A surface made largely of loops poses a mixed chemical problem: a binder must cover proline rings and other nonpolar groups while accommodating the polar and charged side chains between them. The site considered here, on a NADAR domain-containing protein, was of this kind, and its partner was a helical minibinder of 73 residues.

Target sequence: MEKFTFFYRSQSPFSQWYPSVFIVDGVEFNCAEQYMMFKKAQLFGDEEAASKIMQAPTPREQKARGRSVRGFDQALWEANCRQFVYDGNYAKFTQNPNLLKHLLKTKGTTLVEASPTDTIWGVGLAETDARIRYRKSWRGTNWLGEILTRLREDAQQKEEQPS

Starting binder: GKRGYLLRRIERLMPLLKRAFDEADEDKFMEYVNMIYDSLKELGDEGIYAGYEDKLHPIQIAFIRKMNRLARQ

The two are predicted to dock like this:
Amino acid sequence: MEKFTFFYRSQSPFSQWYPSVFIVDGVEFNCAEQYMMFKKAQLFGDEEAASKIMQAPTPREQKARGRSVRGFDQALWEANCRQFVYDGNYAKFTQNPNLLKHLLKTKGTTLVEASPTDTIWGVGLAETDARIRYRKSWRGTNWLGEILTRLREDAQQKEEQPS
Amino acid sequence: GKRGYLLRRIERLMPLLKRAFDEADEDKFMEYVNMIYDSLKELGDEGIYAGYEDKLHPIQIAFIRKMNRLARQ
Repeated sequence: MEKFTFFYRSQSPFSQWYPSVFIVDGVEFNCAEQYMMFKKAQLFGDEEAASKIMQAPTPREQKARGRSVRGFDQALWEANCRQFVYDGNYAKFTQNPNLLKHLLKTKGTTLVEASPTDTIWGVGLAETDARIRYRKSWRGTNWLGEILTRLREDAQQKEEQPS
Repeated sequence: GKRGYLLRRIERLMPLLKRAFDEADEDKFMEYVNMIYDSLKELGDEGIYAGYEDKLHPIQIAFIRKMNRLARQ
């Protein structure tokens, strides 16, 4: 029987909005959302948006600035966004041992973003909705949960491999 | 009322959070952050939640950076 670990909103270590410090290619980020929005701006060549995203102290403002990225192409974004989310979270969790411990403790479960409104990154259901416990009843694709579950498996394999 | 109690609780937790920050007390800092978020969820006001969320994020980042610096000593 498939078991789930539910998470929702910025107080959860699994949220894109959770305060975290990590470095990718010499650039420091203050949450996974900032990385995702920065990569979005880079993908579409919008240097002004990229700079403004890095200047924004909160994920709310970072997301808002990401919505204003010029030259946006939905198909190109969809082709790349899951890899960006994976890469940002990989850096977030592997560079912060306390967060990695939280992720590894979910071993044996599928992570699920219990967002009542997000049907792409989450499941479109709140944790309090009984239907959330049945994958067939989900109203979203749970891209974030699936990415984090895969990331946990990747990180677990590296810790178990002898050097 | 309940709303007033929750708002006062959050307001009283903020200086305790600052003290935990200044003392580099990670357990207390995280306890107070969690208590603030628990109170915000119980309050049920999305605007107030968002306001504190935006206030807390830079504070938590500053604390993470402080703790990282101390760990190098």

Every structure was computed, and every verdict on binding came from assessing those modelled interfaces, with nothing measured.

The binder's third helix supplied most of the starting interface. Its H57, Q60, I61 and I64 lay across the target patch around P19, V21 and N30. Binder E46 formed a salt bridge with target R9, binder E53 and D54 with target R60, and binder R65 with target E28. Each round mutated the baseline, the best design so far, and mutations were carried forward only if the variant improved on it.

Round 1 tried Y37E/E46D/P58G, which was predicted to be severely damaging. The new E37, in the second helix, still touched target Q11, but the shorter D46 lost the salt bridge to target R9, and G58 gave up contact with target T58. Binder H57 also parted from target N30. Reduced reach at position 46 and a more flexible backbone at 58 were plausible causes, though neither was isolated.

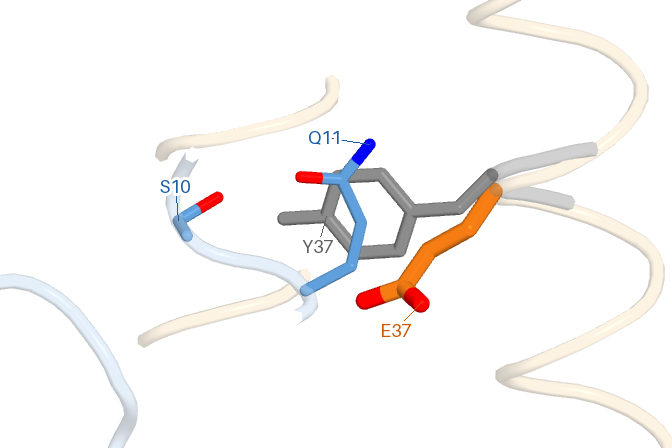
Y37E beside target S10 and Q11, with the old side chain in gray, the new one in orange and target residues in blue. These views use one predicted model apiece and draw its polar contacts as dashes; the text follows the consensus of the predictions, so the two can differ.

In round 2, H57D/I61Q/I64V made the design far less likely to bind, by the model. The original residues had together covered target P19, S20, V21, N30, C31 and P59. The variant could not be placed reliably, so its contacts were unknown, but putting a charge and an amide against this partly nonpolar patch may have been costly.

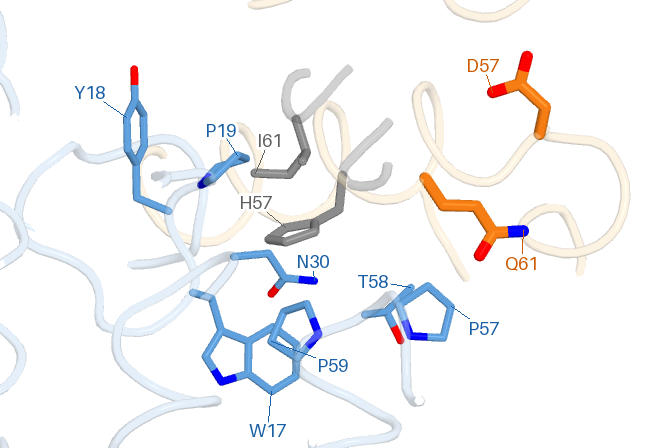
H57D and I61Q overlaid on the earlier pose, near target W17, P19, N30 and P59.

E23D, in round 3, was predicted to be tolerated, with no real change from the baseline. Neither acid at this first-helix position made a consistent contact with the target.

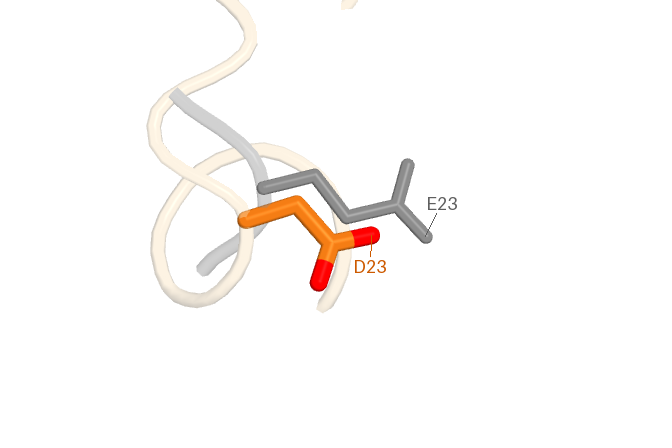
E23D, with no target residue close enough to draw.

Round 4 introduced A50L/E53K/I61K, and the prediction was heavily damaging. Binder A50 had only grazed target R60, while E53 had paired with that arginine and I61 had rested on target P19 and V21. No trustworthy pose emerged. Lysine at 53 could have repelled the arginine, and lysine at 61 could have buried a charge, but their effects were inseparable.

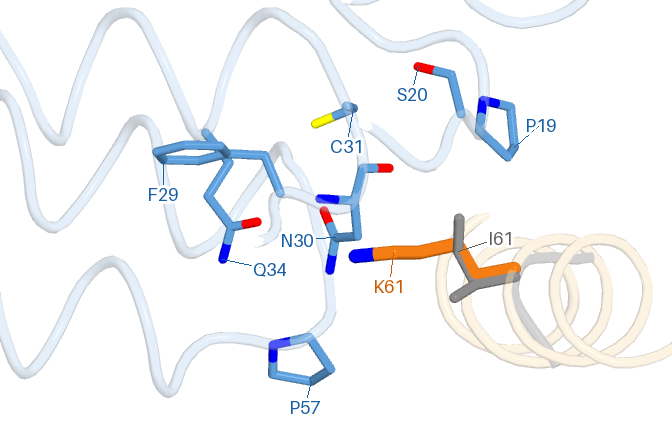
I61K overlaid on the earlier pose, near target P19, S20, N30 and C31.

With H57R alone, round 5 gave a design much less likely to bind, by the model. Histidine had nestled among target P19, N30, C31 and P59, hydrogen bonding to the asparagine's side chain and backbone. Arginine kept the prolines and reached the backbone of target W17, but left N30 and C31. Binder D54 also lost its salt bridge to target R60, and a new hydrogen bond from binder E26 to target N98 did not compensate. A long, charged chain apparently suited this niche less than a compact ring.

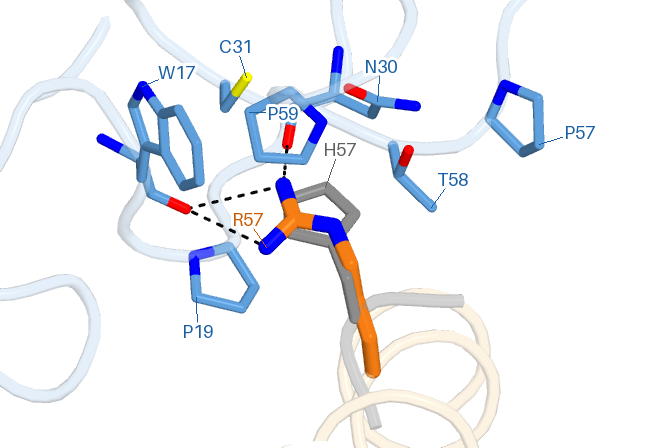
H57R among target W17, P19, N30, C31 and P59.

Round 6 combined E53M/D54S/I61F and was predicted to be strongly damaging. Both acids facing target R60 were gone, although F61 retained the isoleucine's neighbors. The binder shifted: its E26 reached target N98 and H102, while its E46 and Y49 left target R9. Lost charge pairing or added bulk at 61 could have driven the movement.

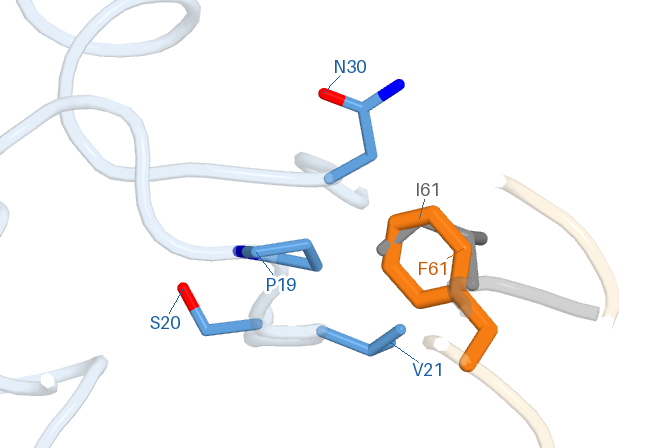
I61F beside target P19, S20, V21 and N30.

D54S/Q60R/I61F followed in round 7 and was also far less likely to bind, by the model. Serine could not keep the salt bridge to target R60. The binder's new arginine hydrogen bonded to the backbone of target S10, but F61 slipped off target P19 and binder H57 lost its hydrogen bonds to target N30. Because D54S and I61F again came together, neither could be blamed alone.

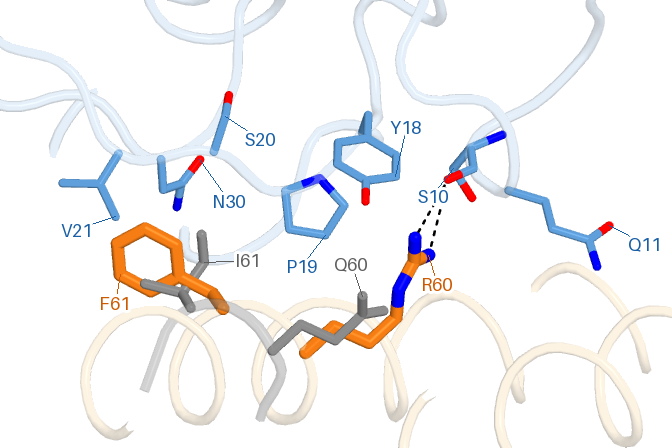
I61F and Q60R near target S10, P19, V21 and N30.

For round 8, A50M/E53Y/R65E was predicted to be very damaging. The mutations removed side chains that had formed salt bridges with target R60 and E28, and the model found no dependable placement. Repulsion between binder E65 and target E28 was one possible reason, and crowding by tyrosine another.

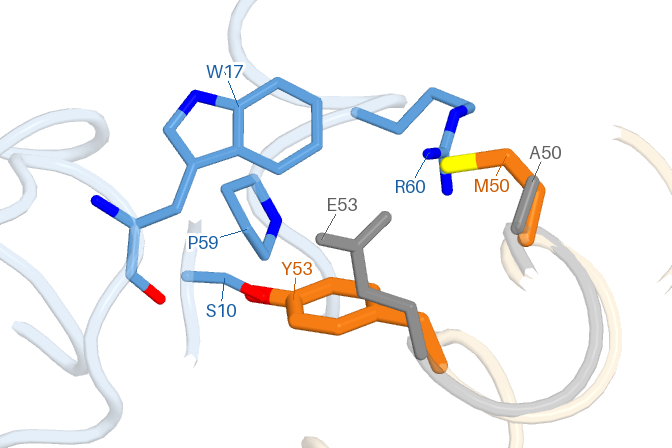
E53Y and A50M overlaid on the earlier pose, near target S10, W17, P59 and R60.

Round 9 tested E53M by itself, leaving the design about as likely to bind, by the model. Methionine stayed against target W17 while giving up the hydrogen bond to target S10 and the salt bridge to target R60. Those polar contacts therefore seemed dispensable, perhaps because binder D54 still paired with the arginine. E53M alone could not account for round 6.

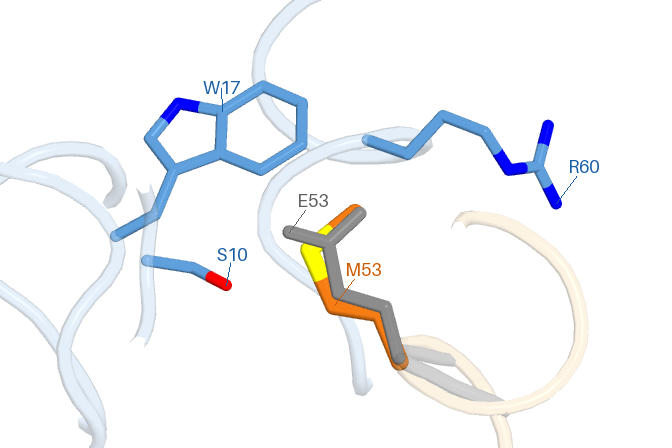
E53M beside target S10, W17 and R60.

In round 10, I64H was predicted to be tolerated, without a gain. Isoleucine had leaned on target V21, whereas histidine only brushed that residue and target P19. Close packing at this end of the interface seemed to matter little.

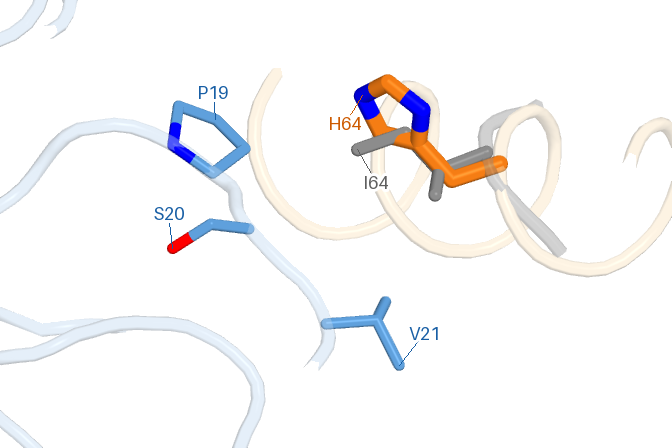
I64H near target P19, S20 and V21.

The round 11 variant, E46Q/Q60L/R65F, was much less likely to bind, by the model. It lacked the charges that had paired with target R9 and E28, as well as the glutamine beside target P19, and its pose was too uncertain to interpret. Losing salt bridges at opposite ends of the helix may have left it poorly anchored.

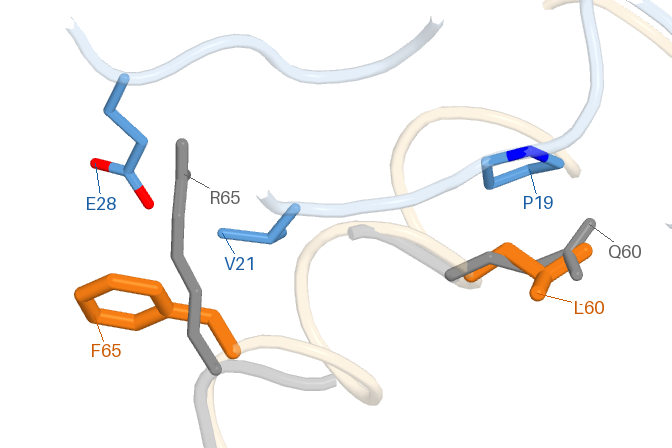
Q60L and R65F overlaid on the earlier pose, near target P19, V21 and E28.

Round 12 tried G47T, which was predicted to be advantageous and became the baseline. Neither glycine nor threonine at this third-helix position held a contact with the target. Elsewhere, binder Y37 gained a hydrogen bond to target S10, and binder D38 to target Q11. Replacing a flexible glycine may have adjusted how the helices sat, but contacts at the mutated position offered no explanation.

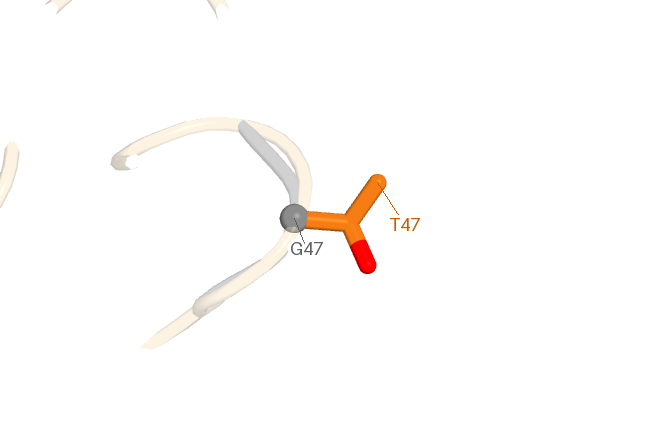
G47T, with no target residue near enough to show.

On that baseline, E46K in round 13 was predicted to be severely damaging. The salt bridge to target R9 vanished, and lysine found no other partner. The hydrogen bonds gained in round 12 also disappeared, although binder Y49 formed one with target Q11. Together with the shortened and neutral replacements in rounds 1 and 11, this suggested a preference for glutamate's charge and reach.

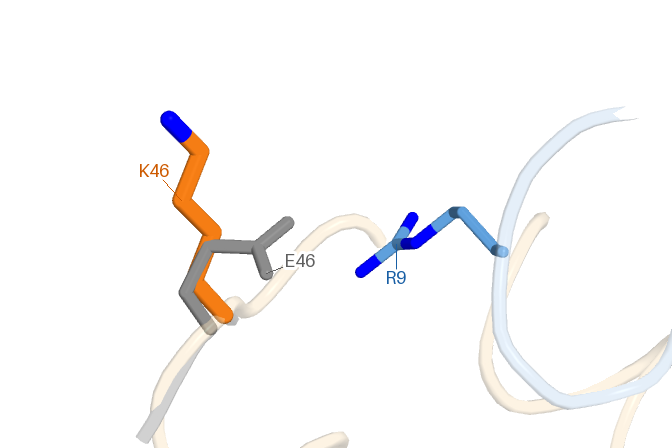
E46K beside target R9.

N34H/Y37T/R65V left the round 14 design less likely to bind, by the model. H34 lost a glancing contact with target Q11, while T37 kept touching that glutamine but no longer hydrogen bonded to target S10. V65 gave up the salt bridge to target E28, and binder D38 lost its hydrogen bond. Any of these losses could have contributed.

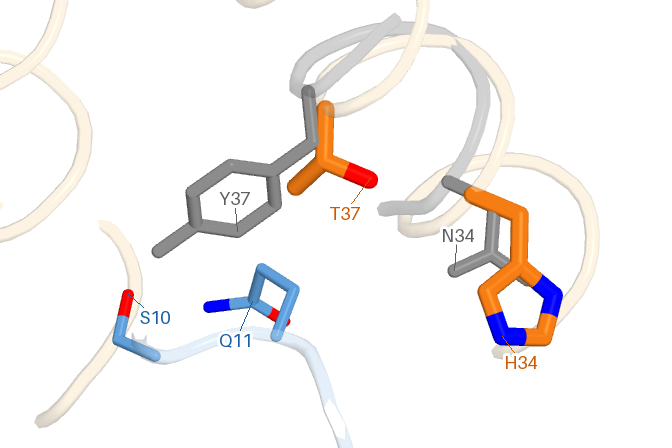
Y37T and N34H near target S10 and Q11.

Round 15 introduced H57F, predicted to be tolerated but no improvement. Phenylalanine could not hydrogen bond to target N30, yet it kept the histidine's neighbors and added target P57 and T58. Broader packing may have offset the polar loss. Set against H57R, this pointed to ring shape as the useful feature.

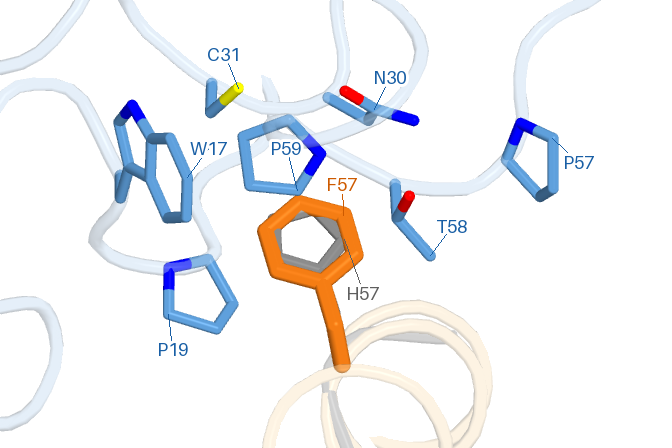
H57F among target P19, N30, C31, P57, T58 and P59.

In round 16, K2L/Y37F/I61V made the design more likely to bind, by the model, and all three mutations joined G47T in the baseline. Position 2, in the first helix, had no lasting target contact before or after. F37 stayed against target Q11 but lacked the hydroxyl for bonding to target S10. The smaller V61 kept target P19 and N30 while releasing S20 and V21. Binder D54 gained packing against target R60, and binder D38 lost its bond to target Q11. Valine may have let the helix settle more comfortably, but the contacts did not clearly explain the gain, and no single mutation could be credited.

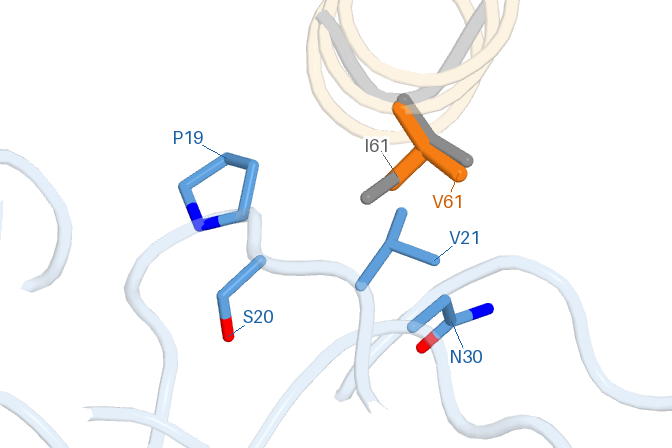
I61V beside target P19, S20, V21 and N30.

E26A/M30T/Y49H, in round 17, was predicted to be highly damaging. Binder E26 and M30, in the second helix, had only skimmed target N98 and Y18, respectively, while binder Y49 had lain against target R9. None of the replacements maintained contact, and the pose moved, drawing binder V61 off target P19. Losing the tyrosine's broad face was a plausible cause, though it was not tested separately.

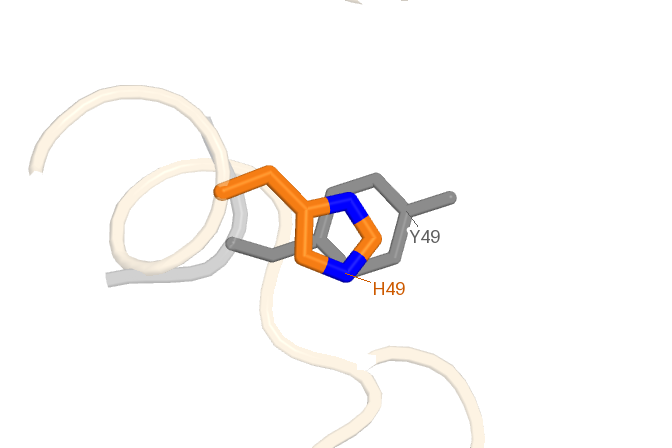
Y49H with the old binder overlaid on the new pose and no target residue close enough to draw.

After A50M in round 18, the design was about equally likely to bind, by the model. Alanine's backbone had hydrogen bonded to target R60, whereas methionine lay against that residue instead. The exchange appeared roughly even, and alanine stayed.

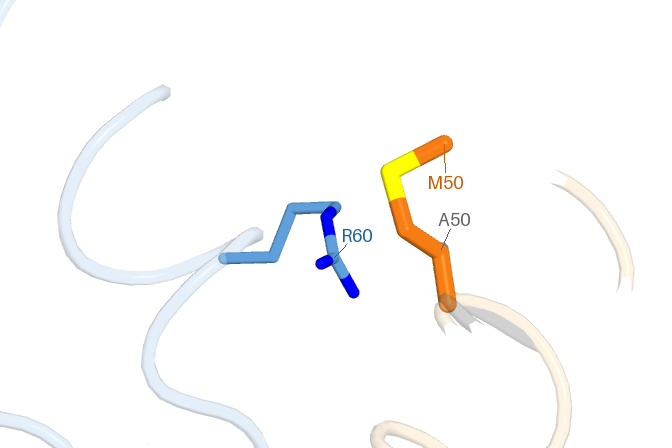
A50M beside target R60.

Round 19 repeated H57F on the newer baseline, and it was again predicted to be tolerated, with no advantage. The ring traded hydrogen bonds to target N30 for contact with target P57 and T58, while binder V61 lost touch with target P19. Histidine was retained.

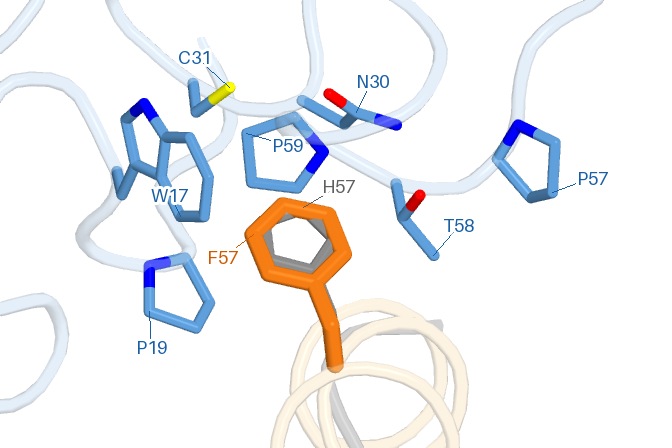
H57F near target W17, P19, N30, P57, T58 and P59.

The best design overall came from round 16 and carried K2L/Y37F/G47T/I61V. It was far more likely to bind than the starting design, by the model, and its interface was predicted with confidence.

Final binder: GLRGYLLRRIERLMPLLKRAFDEADEDKFMEYVNMIFDSLKELGDETIYAGYEDKLHPIQVAFIRKMNRLARQ

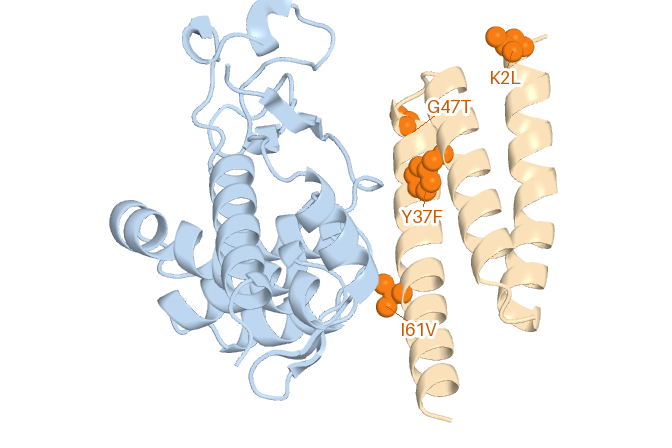
The whole final complex, with the target in pale blue, the binder in pale orange and side chains that differ from the start as orange spheres.

The predictions favored a third helix with a compact center and complementary charges on either side. At the center, binder position 57 suited a ring, either histidine or phenylalanine, against target P19, N30, C31 and P59. Position 61 did well with valine or isoleucine, while larger or polar replacements appeared only in damaging combinations. On the flanks, the favored design kept E46 and Y49 against target R9, D54 against target R60, and R65 against target E28, although only E46 among these was tested alone. Threonine at 47 helped without touching the target, and an aromatic residue at 37 remained beside target Q11. Methionine at 50 or 53 and histidine at 64 were acceptable but brought no gain. The predictions argued most directly against lysine at 46 and arginine at 57 and, more tentatively, against placing charge on the central patch or removing several salt bridges at once.